# Nanobody designs against Halomonas glutaredoxin 1

The target is glutaredoxin 1 from Halomonas: MLLAKASQLRHNGRNFLLKAYYFKGALPMFVVIFGRMSCPFCVRAKQLADHLESTGKIEGYRYVDMPTEGVTKEDIAKTAGKPIHTVPQIFVDQQHIGGFTEFDHYVRNKQLLAS

The starting nanobody, numbered sequentially rather than by an antibody scheme: EVQLVESGGGLVQPGGSLRLSCAASGFTVSDALIAWFRQAPGKEREGVSGIISFDGSTYYADSVKGRFTISSDNAKNTVYLQMNSLRPEDTAVYYCARARDDPLGVLDQYGFDYWGKGTLVTVSS

Co-folded model of the target and the binder:
């Protein structure tokens, strides 16, 4: 269960942005990627998430195109608890992982790439 | 450890050319965005040009478009800035820097995590 109650979200401003993108009842490892359509590292992050989903290593992922959905860097910074200067910005089970390099490292450390 | 070493700076007359090199170690340039910044005395550091060599994307500040060309030699793990038609206002210390993701602003210096020590370019008659 990755969604927080509304009152919990009001006490923790970091989590209200993620409520819009996480599914109720999602199994472990649901990924949210914030990015832009013309961002090469965002494309790499989406491709990695696509691969993990297709091989059953994550429950699923959501790719959020920031301009289209009206999400700002300030929204993400509030949720991550630190300033944001780059895209993509990736969360795994609501935990801020960082950008593409951190996501790739996270995936490799968890040994999620199929043989 | 990550290192970026600039070279190729010097004194040149207006209208002249220089080629700067940024030799990288501790990471592969094709996995990163490498950019050149410059800082003139008493001024803020500003972005000049950048390259993401894994897909060939390049970026240029308006003030240098058509005069400067960024390129990479992935076999040498090195990024180049060819500077043509140099002007006195191009005088600055030039830094190369690495970003592991796309900066939100065009060449936003706060998206870069490693910086070289810089190489001085002086354009004067």
């Amino acid at each position: 269960m990755l969604l927080a109650k509304a009152s919990q979200l009001r006490h923790n401003g970091r989590n209200f942005l993620l409520k819009a993108y996480y599914f109720k009842g999602a199994l472990p490892m649901f990924v949210v990627i914030f990015g832009r359509m013309s961002c090469p590292f965002c494309v790499r992050a989406k491709q990695l998430a696509d691969h993990l989903e297709s091989t059953g290593k994550i429950e699923g992922y959501r790719y959020v195109d920031m301009p289209t959905e009206g999400v700002t860097k300030e929204d993400i910074a509030k949720t991550a608890g630190k300033p944001i200067h780059t895209v993509p910005q990736i969360f795994v089970d609501q935990q801020h992982i960082g950008g593409f390099t951190e996501f790739d490292h996270y995936v490799r450390n968890k040994q999620l790439l199929a043989s | 450890e990550v290192q970026l070493v600039e070279s190729g700076g010097g004194l040149v007359q207006p209208g002249g050319s220089l080629r700067l090199s940024c030799a990288a170690s501790g990471f592969t340039v094709s996995d990163a965005l490498i950019a050149w910044f410059r800082q003139a005395p008493g001024k803020e550091r500003e972005g000049v040009s950048g390259i993401i060599s894994f897909d060939g994307s390049t970026y240029y500040a308006d003030s240098v478009k058509g005069r400067f060309t960024i390129s990479s030699d992935n076999a040498k793990n090195t990024v180049y800035l060819q500077m043509n038609s140099l002007r006195p206002e191009d005088t600055a210390v030039y830094y190369c820097a690495r970003a592991r993701d796309d900066p939100l602003g065009v060449l936003d210096q706060y998206g870069f995590d490693y910086w070289g020590k810089g190489t001085l370019v002086t354009v004067s008659s």

All structures and binding outcomes here are computed, not measured.

## 1. L33D and G111S

L33D puts a charge in the binder's CDR1, and G111S adds a small polar side chain in CDR3. The starting nanobody, which serves as the reference, has no reliable pose, so neither old residue has known contacts. The changes are predicted to make it bind worse. The new design also lacks a reliable pose, leaving the loss unexplained.

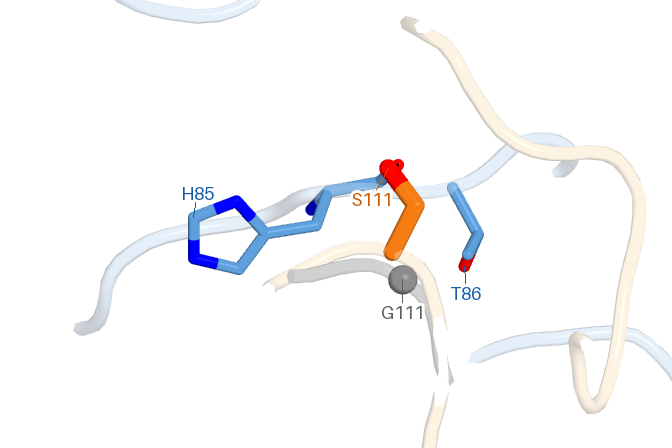
G111S near target H85 and T86, with the old side chain gray, the new one orange and target residues blue. In every panel, a dashed line is a polar contact in that particular model; the text follows the consensus of the predictions, so the two can differ.

## 2. Y59T, D101N and D102I

Y59T shrinks a CDR2 aromatic, while D101N and D102I remove adjacent negative charges from CDR3. Their original contacts are unknown. Against the reference, this design likely loses on predicted binding, and its placement remains uncertain.

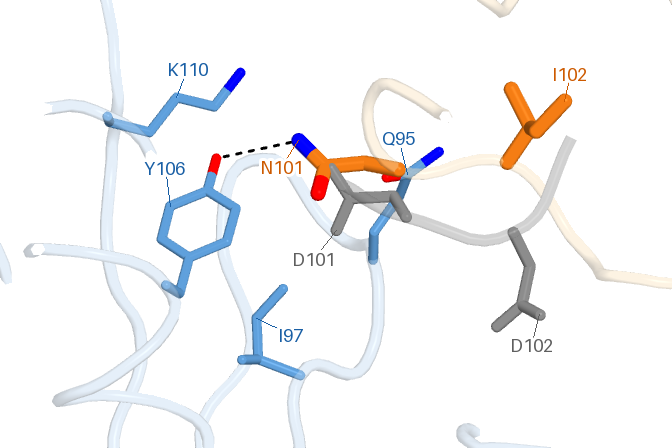
D101N and D102I with target Q95, I97, Y106 and K110, the old binder overlaid on the new pose.

## 3. I52N and D101H

I52N makes a hydrophobic CDR2 position polar, and D101H replaces a CDR3 acid with an imidazole ring. Neither old residue has an established partner. The modelled hold on the target is looser, with no dependable contacts to show why.

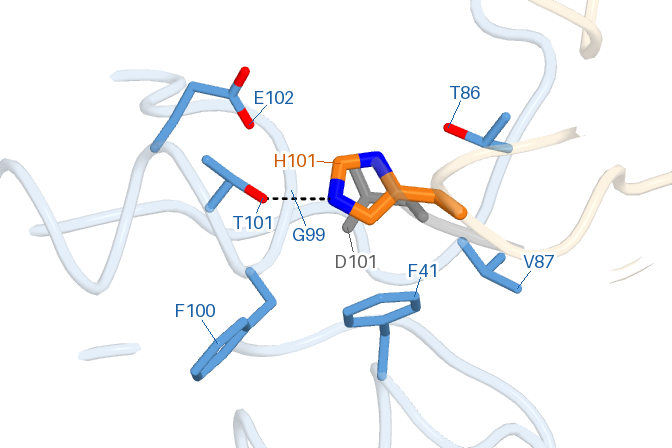
D101H with target F41, T86, V87 and G99 through E102.

## 4. F54L and P103I

F54L removes an aromatic ring from CDR2, and P103I frees the CDR3 backbone from proline's constraint, both at positions with no assigned contacts. Predicted affinity stands below that of the reference, and the pose is still unresolved.

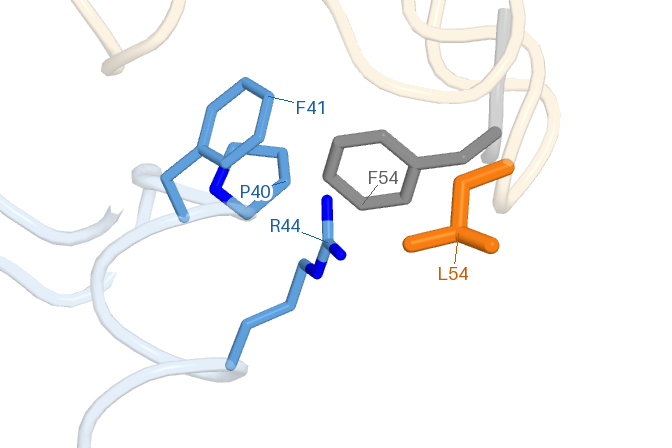
F54L with target P40, F41 and R44.

## 5. D102V and Y110R

Both changes make CDR3 more positive, D102V by removing an acid and Y110R by adding a base. The old contacts are again unknown. The binder is expected to bind worse, and no trustworthy pose emerges to suggest a cause.

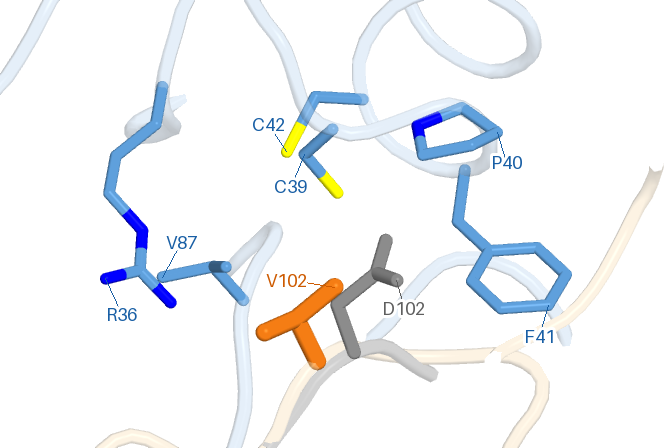
D102V with target R36, C39 through C42 and V87.

## 6. L104F and Y110F

L104F enlarges a hydrophobic side chain in CDR3, and Y110F removes a hydroxyl from the same loop. Neither old residue can be placed on the target. This design likely wins on predicted binding and becomes the reference.

There is now a credible pose. Binder F104 lies against target M66, K73, I84, H85, T86 and V87, and its backbone hydrogen-bonds to that of H85. Binder F110 also rests against H85. The broad phenyl ring at 104 plausibly anchors the loop on nonpolar surface, including the aliphatic part of target K73, although the gain belongs to the pair of changes.

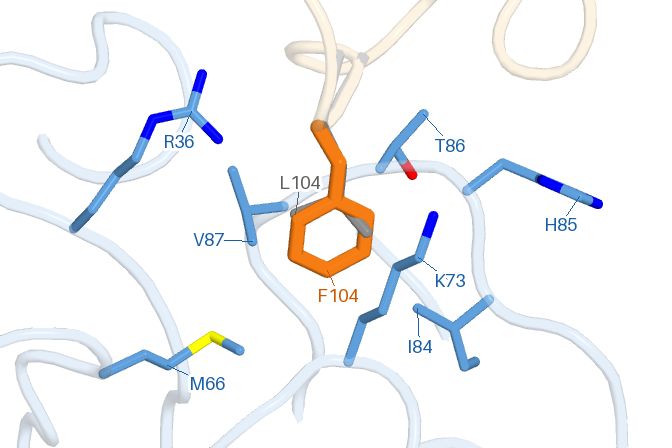
L104F with target R36, M66, K73 and I84 through V87.

## 7. D31F and P103L

D31F replaces the CDR1 acid that forms a salt bridge with target R44. P103L replaces a CDR3 proline whose backbone hydrogen-bonds to target R36. Together they leave the predicted hold far looser.

The pose becomes unreliable. Phenylalanine cannot supply the salt bridge, and leucine, though it keeps a backbone carbonyl, may not hold it in position as proline does. Either could account for the loss.

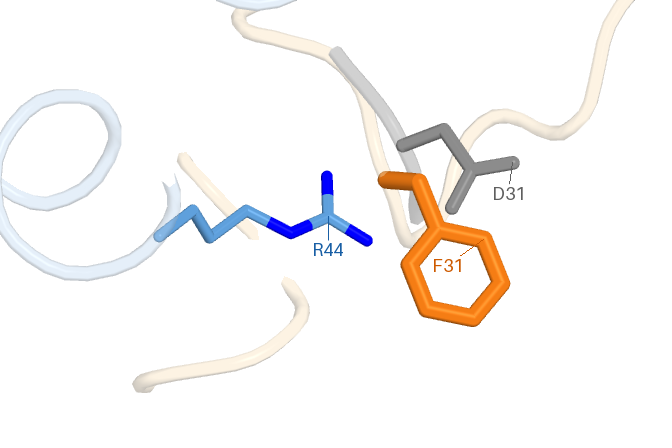
D31F with target R44, overlaid on the earlier pose.

## 8. D101T and D102I

These changes remove two CDR3 acids. Binder D101 contacts target T86, P88 and G99 and hydrogen-bonds to the backbone of target F100, but sits near the like charge of target E102. Binder D102 lies against target C39 and F41, hydrogen-bonds to the F41 backbone, and pairs its own backbone with that of target V87. Computed affinity falls far below that of the reference.

No convincing pose remains. Any relief of charge repulsion is apparently outweighed, perhaps because isoleucine at 102 cannot reproduce the carboxylate's polar contacts.

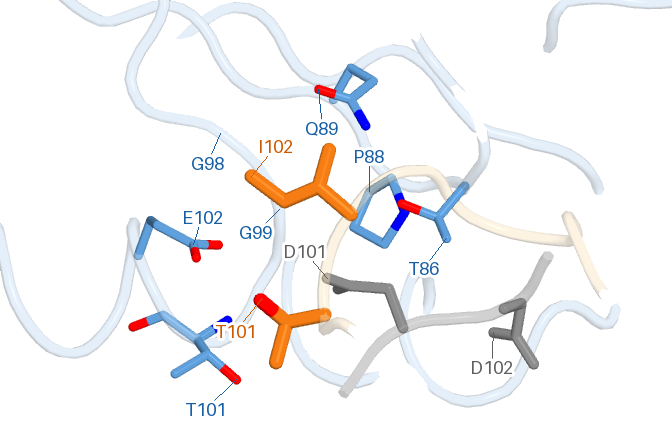
D101T and D102I with target T86, P88, Q89, G98, G99, T101 and E102, overlaid on the earlier pose.

## 9. F110Y and G111K

F110Y restores the hydroxyl to the CDR3 ring resting on target H85. G111K adds a long, charged side chain where glycine only grazes target H85 and T86. The pair is predicted to make the nanobody bind far worse.

The model no longer places it with confidence. Lysine may crowd the target or distort a turn that needs glycine, though the hydroxyl could also contribute.

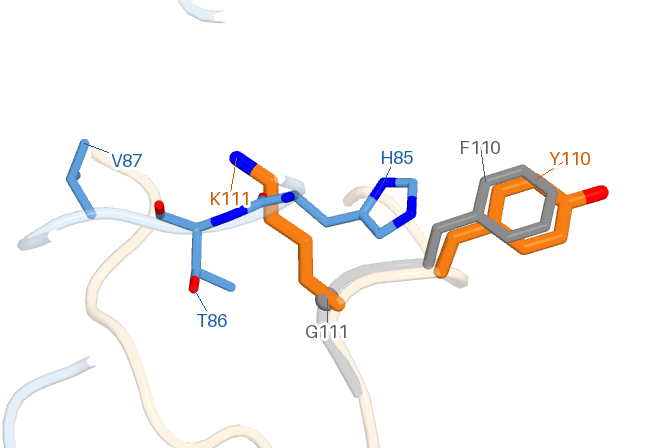
G111K and F110Y with target H85, T86 and V87, overlaid on the earlier pose.

## 10. R100K and F110E

In CDR3, R100K keeps a positive charge at a position that contacts target T101, and F110E puts an acid in place of the ring against target H85. This design likely beats the reference on predicted binding, and both changes carry forward.

Binder K100 forms a salt bridge with target E102, a plausible source of the gain, though it is not tested alone. Binder E110 still lies against H85, so that contact does not require an aromatic ring.

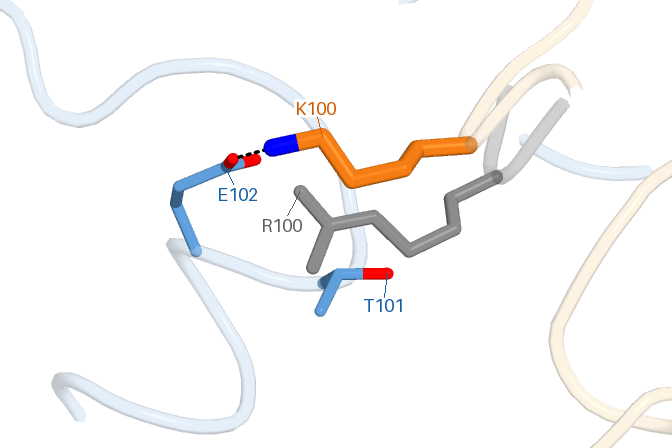
R100K with target T101 and E102.

## 11. I52V and D101G

I52V shortens a CDR2 side chain that contacts target P40 and F41. D101G removes the CDR3 acid that touches target T86, P88 and G99, bonds to the target F100 backbone and sits near target E102. The modelled hold stays about as it was, and the reference is kept.

Binder V52 retains both partners, while G101 only brushes target F41, T86 and V87. Binder L33 gains contact with F41, but binder D102 loses both its packing and its hydrogen bond there. Reduced repulsion and lost contacts may roughly cancel.

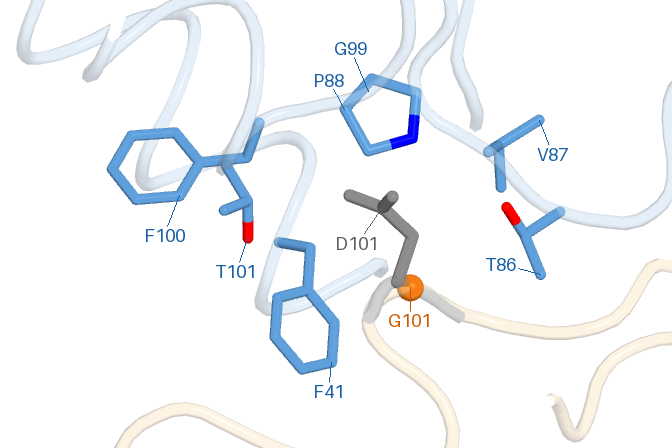
D101G with target F41, T86 through P88 and G99 through T101.

## 12. F54L and G111I

F54L replaces the CDR2 ring that lies against target P40, F41 and R44. G111I adds a branched side chain in CDR3 at the edge of target H85 and T86. Predicted affinity stands far below that of the reference.

The pose is now uncertain. Leucine may cover the target's proline and phenylalanine less well than a flat ring does, and isoleucine may not fit where glycine sits.

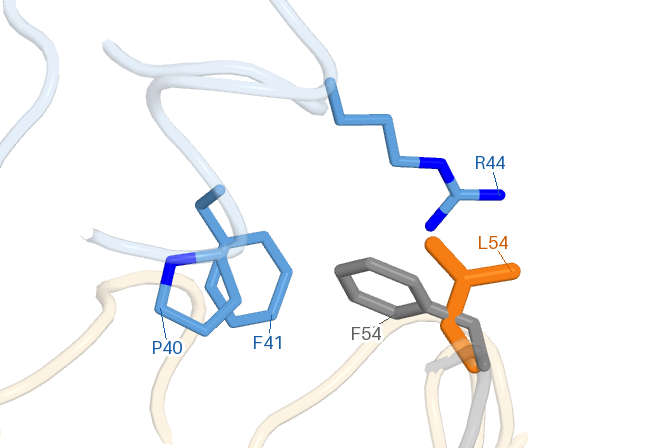
F54L with target P40, F41 and R44, overlaid on the earlier pose.

## 13. L33Y, P103Q and G111S

L33Y enlarges a CDR1 residue in slight contact with target F41. In CDR3, P103Q replaces the proline bonded through its backbone to target R36, and G111S adds a side chain beside target H85 and T86. The binder is expected to bind far worse.

It has no dependable pose. Replacing both proline and glycine could reshape CDR3, but the tyrosine cannot be cleared of blame.

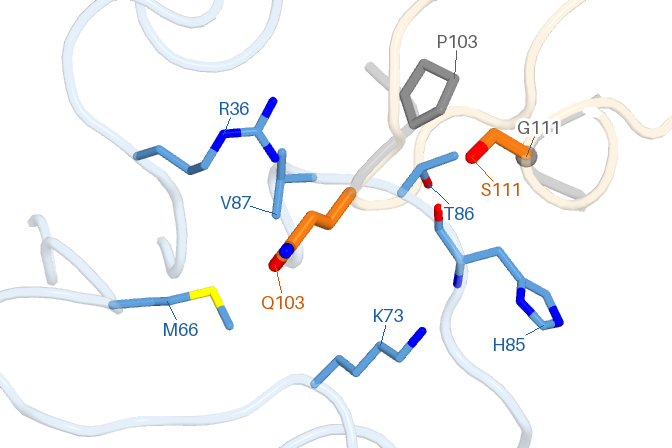
P103Q and G111S with target R36, M66, K73 and H85 through V87, overlaid on the earlier pose.

## 14. F54L and P103G

F54L takes the CDR2 ring away from target P40, F41 and R44, and P103G makes the CDR3 backbone flexible where it bonds to target R36. Against the reference, this design likely loses heavily on predicted binding.

Its placement is unreliable. Neither change adds bulk, so weaker packing or a less ordered loop seems a better explanation than crowding.

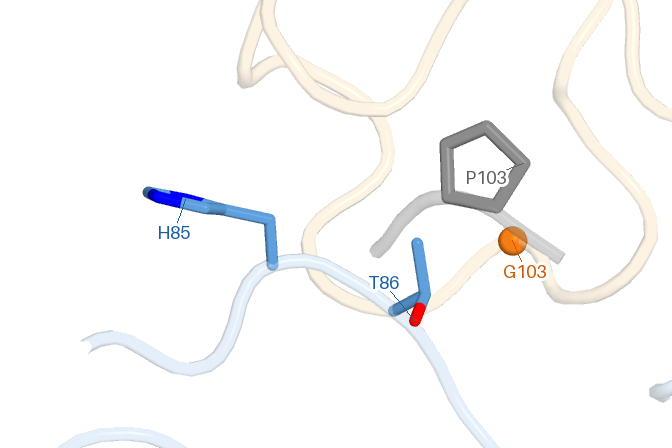
P103G with target H85 and T86.

## 15. A32Y, A99S and D101G

A32Y enlarges a CDR1 residue that grazes target F41. A99S adds a hydroxyl at a CDR3 position with no consistent target contact. D101G again removes the acid near target E102, along with its bond to the target F100 backbone. The predicted hold is tighter, and this design becomes the reference.

The new residues touch the target only lightly: Y32 at F41, S99 at F41 and T86, and G101 at F41, T86 and V87. As in design 11, binder L33 gains contact with F41 while binder D102 loses its contacts there. This time, however, D102 forms a salt bridge with target R36. Since D101G with I52V only ties, the gain probably depends on the accompanying residues, which may help CDR3 settle into this arrangement.

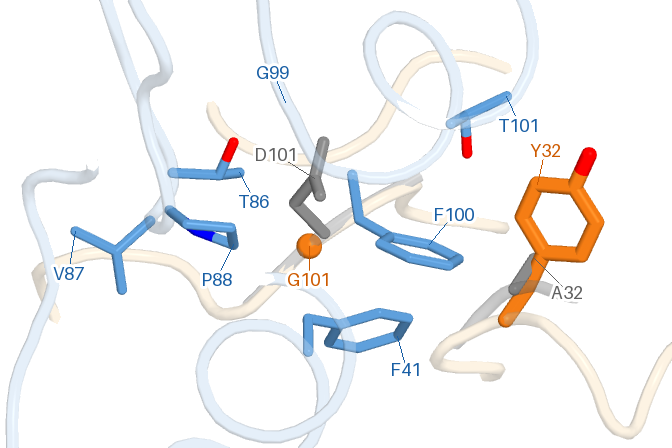
D101G and A32Y with target F41, T86 through P88 and G99 through T101.

## 16. F54R and P103E

F54R puts a positive charge in place of the CDR2 ring against target P40, F41 and R44. P103E puts an acid in place of the CDR3 proline bonded to target R36. Computed affinity ends up far below that of the reference.

No reliable pose survives. Arginine may be repelled by R44 and suit the nonpolar patch poorly. Any attraction between glutamate and R36 fails to rescue the design, consistent with a need for proline's shape.

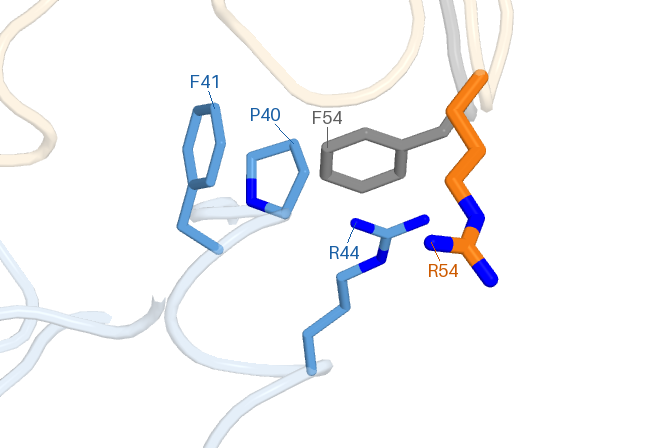
F54R with target P40, F41 and R44, overlaid on the earlier pose.

## 17. S57F and F104P

S57F enlarges a CDR2 residue that just reaches target P40. F104P replaces the CDR3 residue that spans target M66, K73 and I84 through V87 and makes backbone hydrogen bonds to target R36 and H85. The changes are predicted to make binding far worse.

The pose loses its definition. Proline offers much less surface and has no backbone NH to donate, which could undo this anchor, while the new ring at 57 might clash.

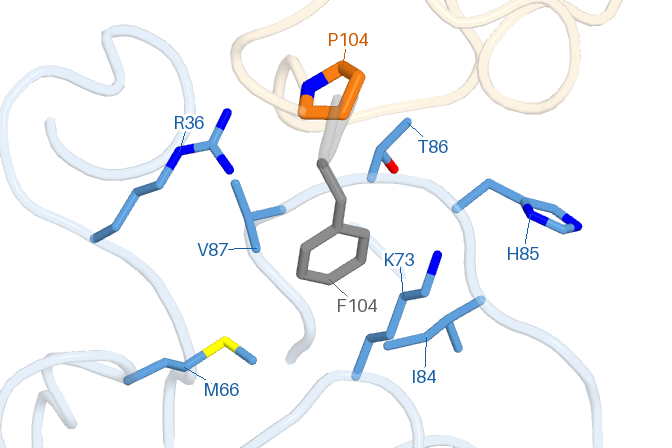
F104P with target R36, M66, K73 and I84 through V87, overlaid on the earlier pose.

## 18. K100P and F104L

In CDR3, K100P removes the lysine paired with target E102, and F104L returns leucine to the position covering target M66, K73 and I84 through V87. This design likely loses to the reference on predicted binding.

The pose persists, but binder P100 only skims target F41 and T101. Binder L104 keeps the backbone bonds to target R36 and H85 and the contacts with K73, H85 and T86, yet no longer reaches M66, I84 or V87. The missing salt bridge and the smaller footprint probably both cost something.

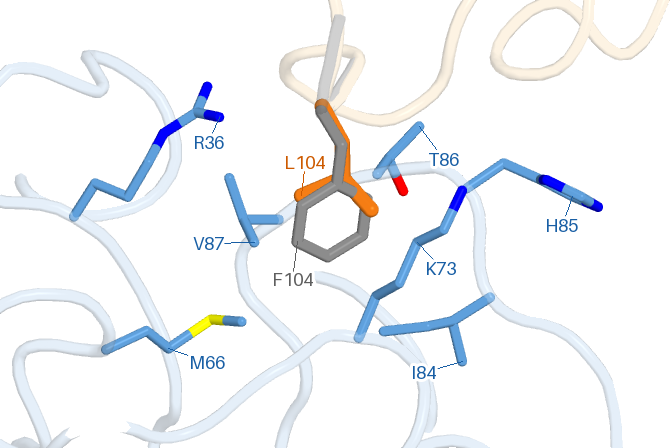
F104L with target R36, M66, K73 and I84 through V87.

## What the predictions favor

Design 15 is the best overall, with a confidently modelled interface and far better predicted binding than the start. It carries A32Y, A99S, R100K, D101G, L104F and F110E.

Its sequence is: EVQLVESGGGLVQPGGSLRLSCAASGFTVSDYLIAWFRQAPGKEREGVSGIISFDGSTYYADSVKGRFTISSDNAKNTVYLQMNSLRPEDTAVYYCARSKGDPFGVLDQEGFDYWGKGTLVTVSS

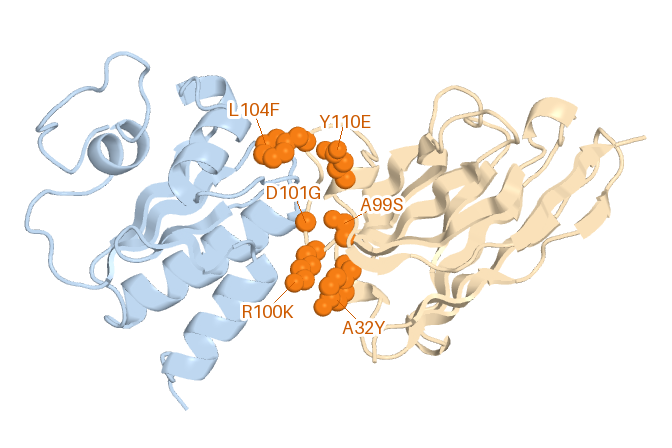
The whole final complex, with the target pale blue, the binder pale orange and side chains that differ from the start as orange spheres.

Every design combines changes, so the preferences at single positions are inferences. The predictions favor nonpolar cover on two target patches. Binder F104 spans M66, K73 and I84 through V87, reaching further than leucine does. Binder F54 and I52 cover P40 and F41, supported by L33 on F41 and D55 on P40, and valine appears tolerable at 52.

Around these patches, the models favor complementary charges: binder D31 for target R44, binder D102 for target R36, and binder K100 for target E102. Binder position 110 can meet target H85 with either phenylalanine or glutamate, and position 101 can give up its acid for glycine.

CDR3 also appears to need a particular shape, with backbone hydrogen bonds from binder D102 to target V87, from P103 and F104 to target R36, and from F104 to target H85. The predictions argue against replacing binder F54, P103 or G111, putting a hydrophobic residue at 31 or 102, or putting proline at 100 or 104, since every design that does so is predicted to bind worse than its reference.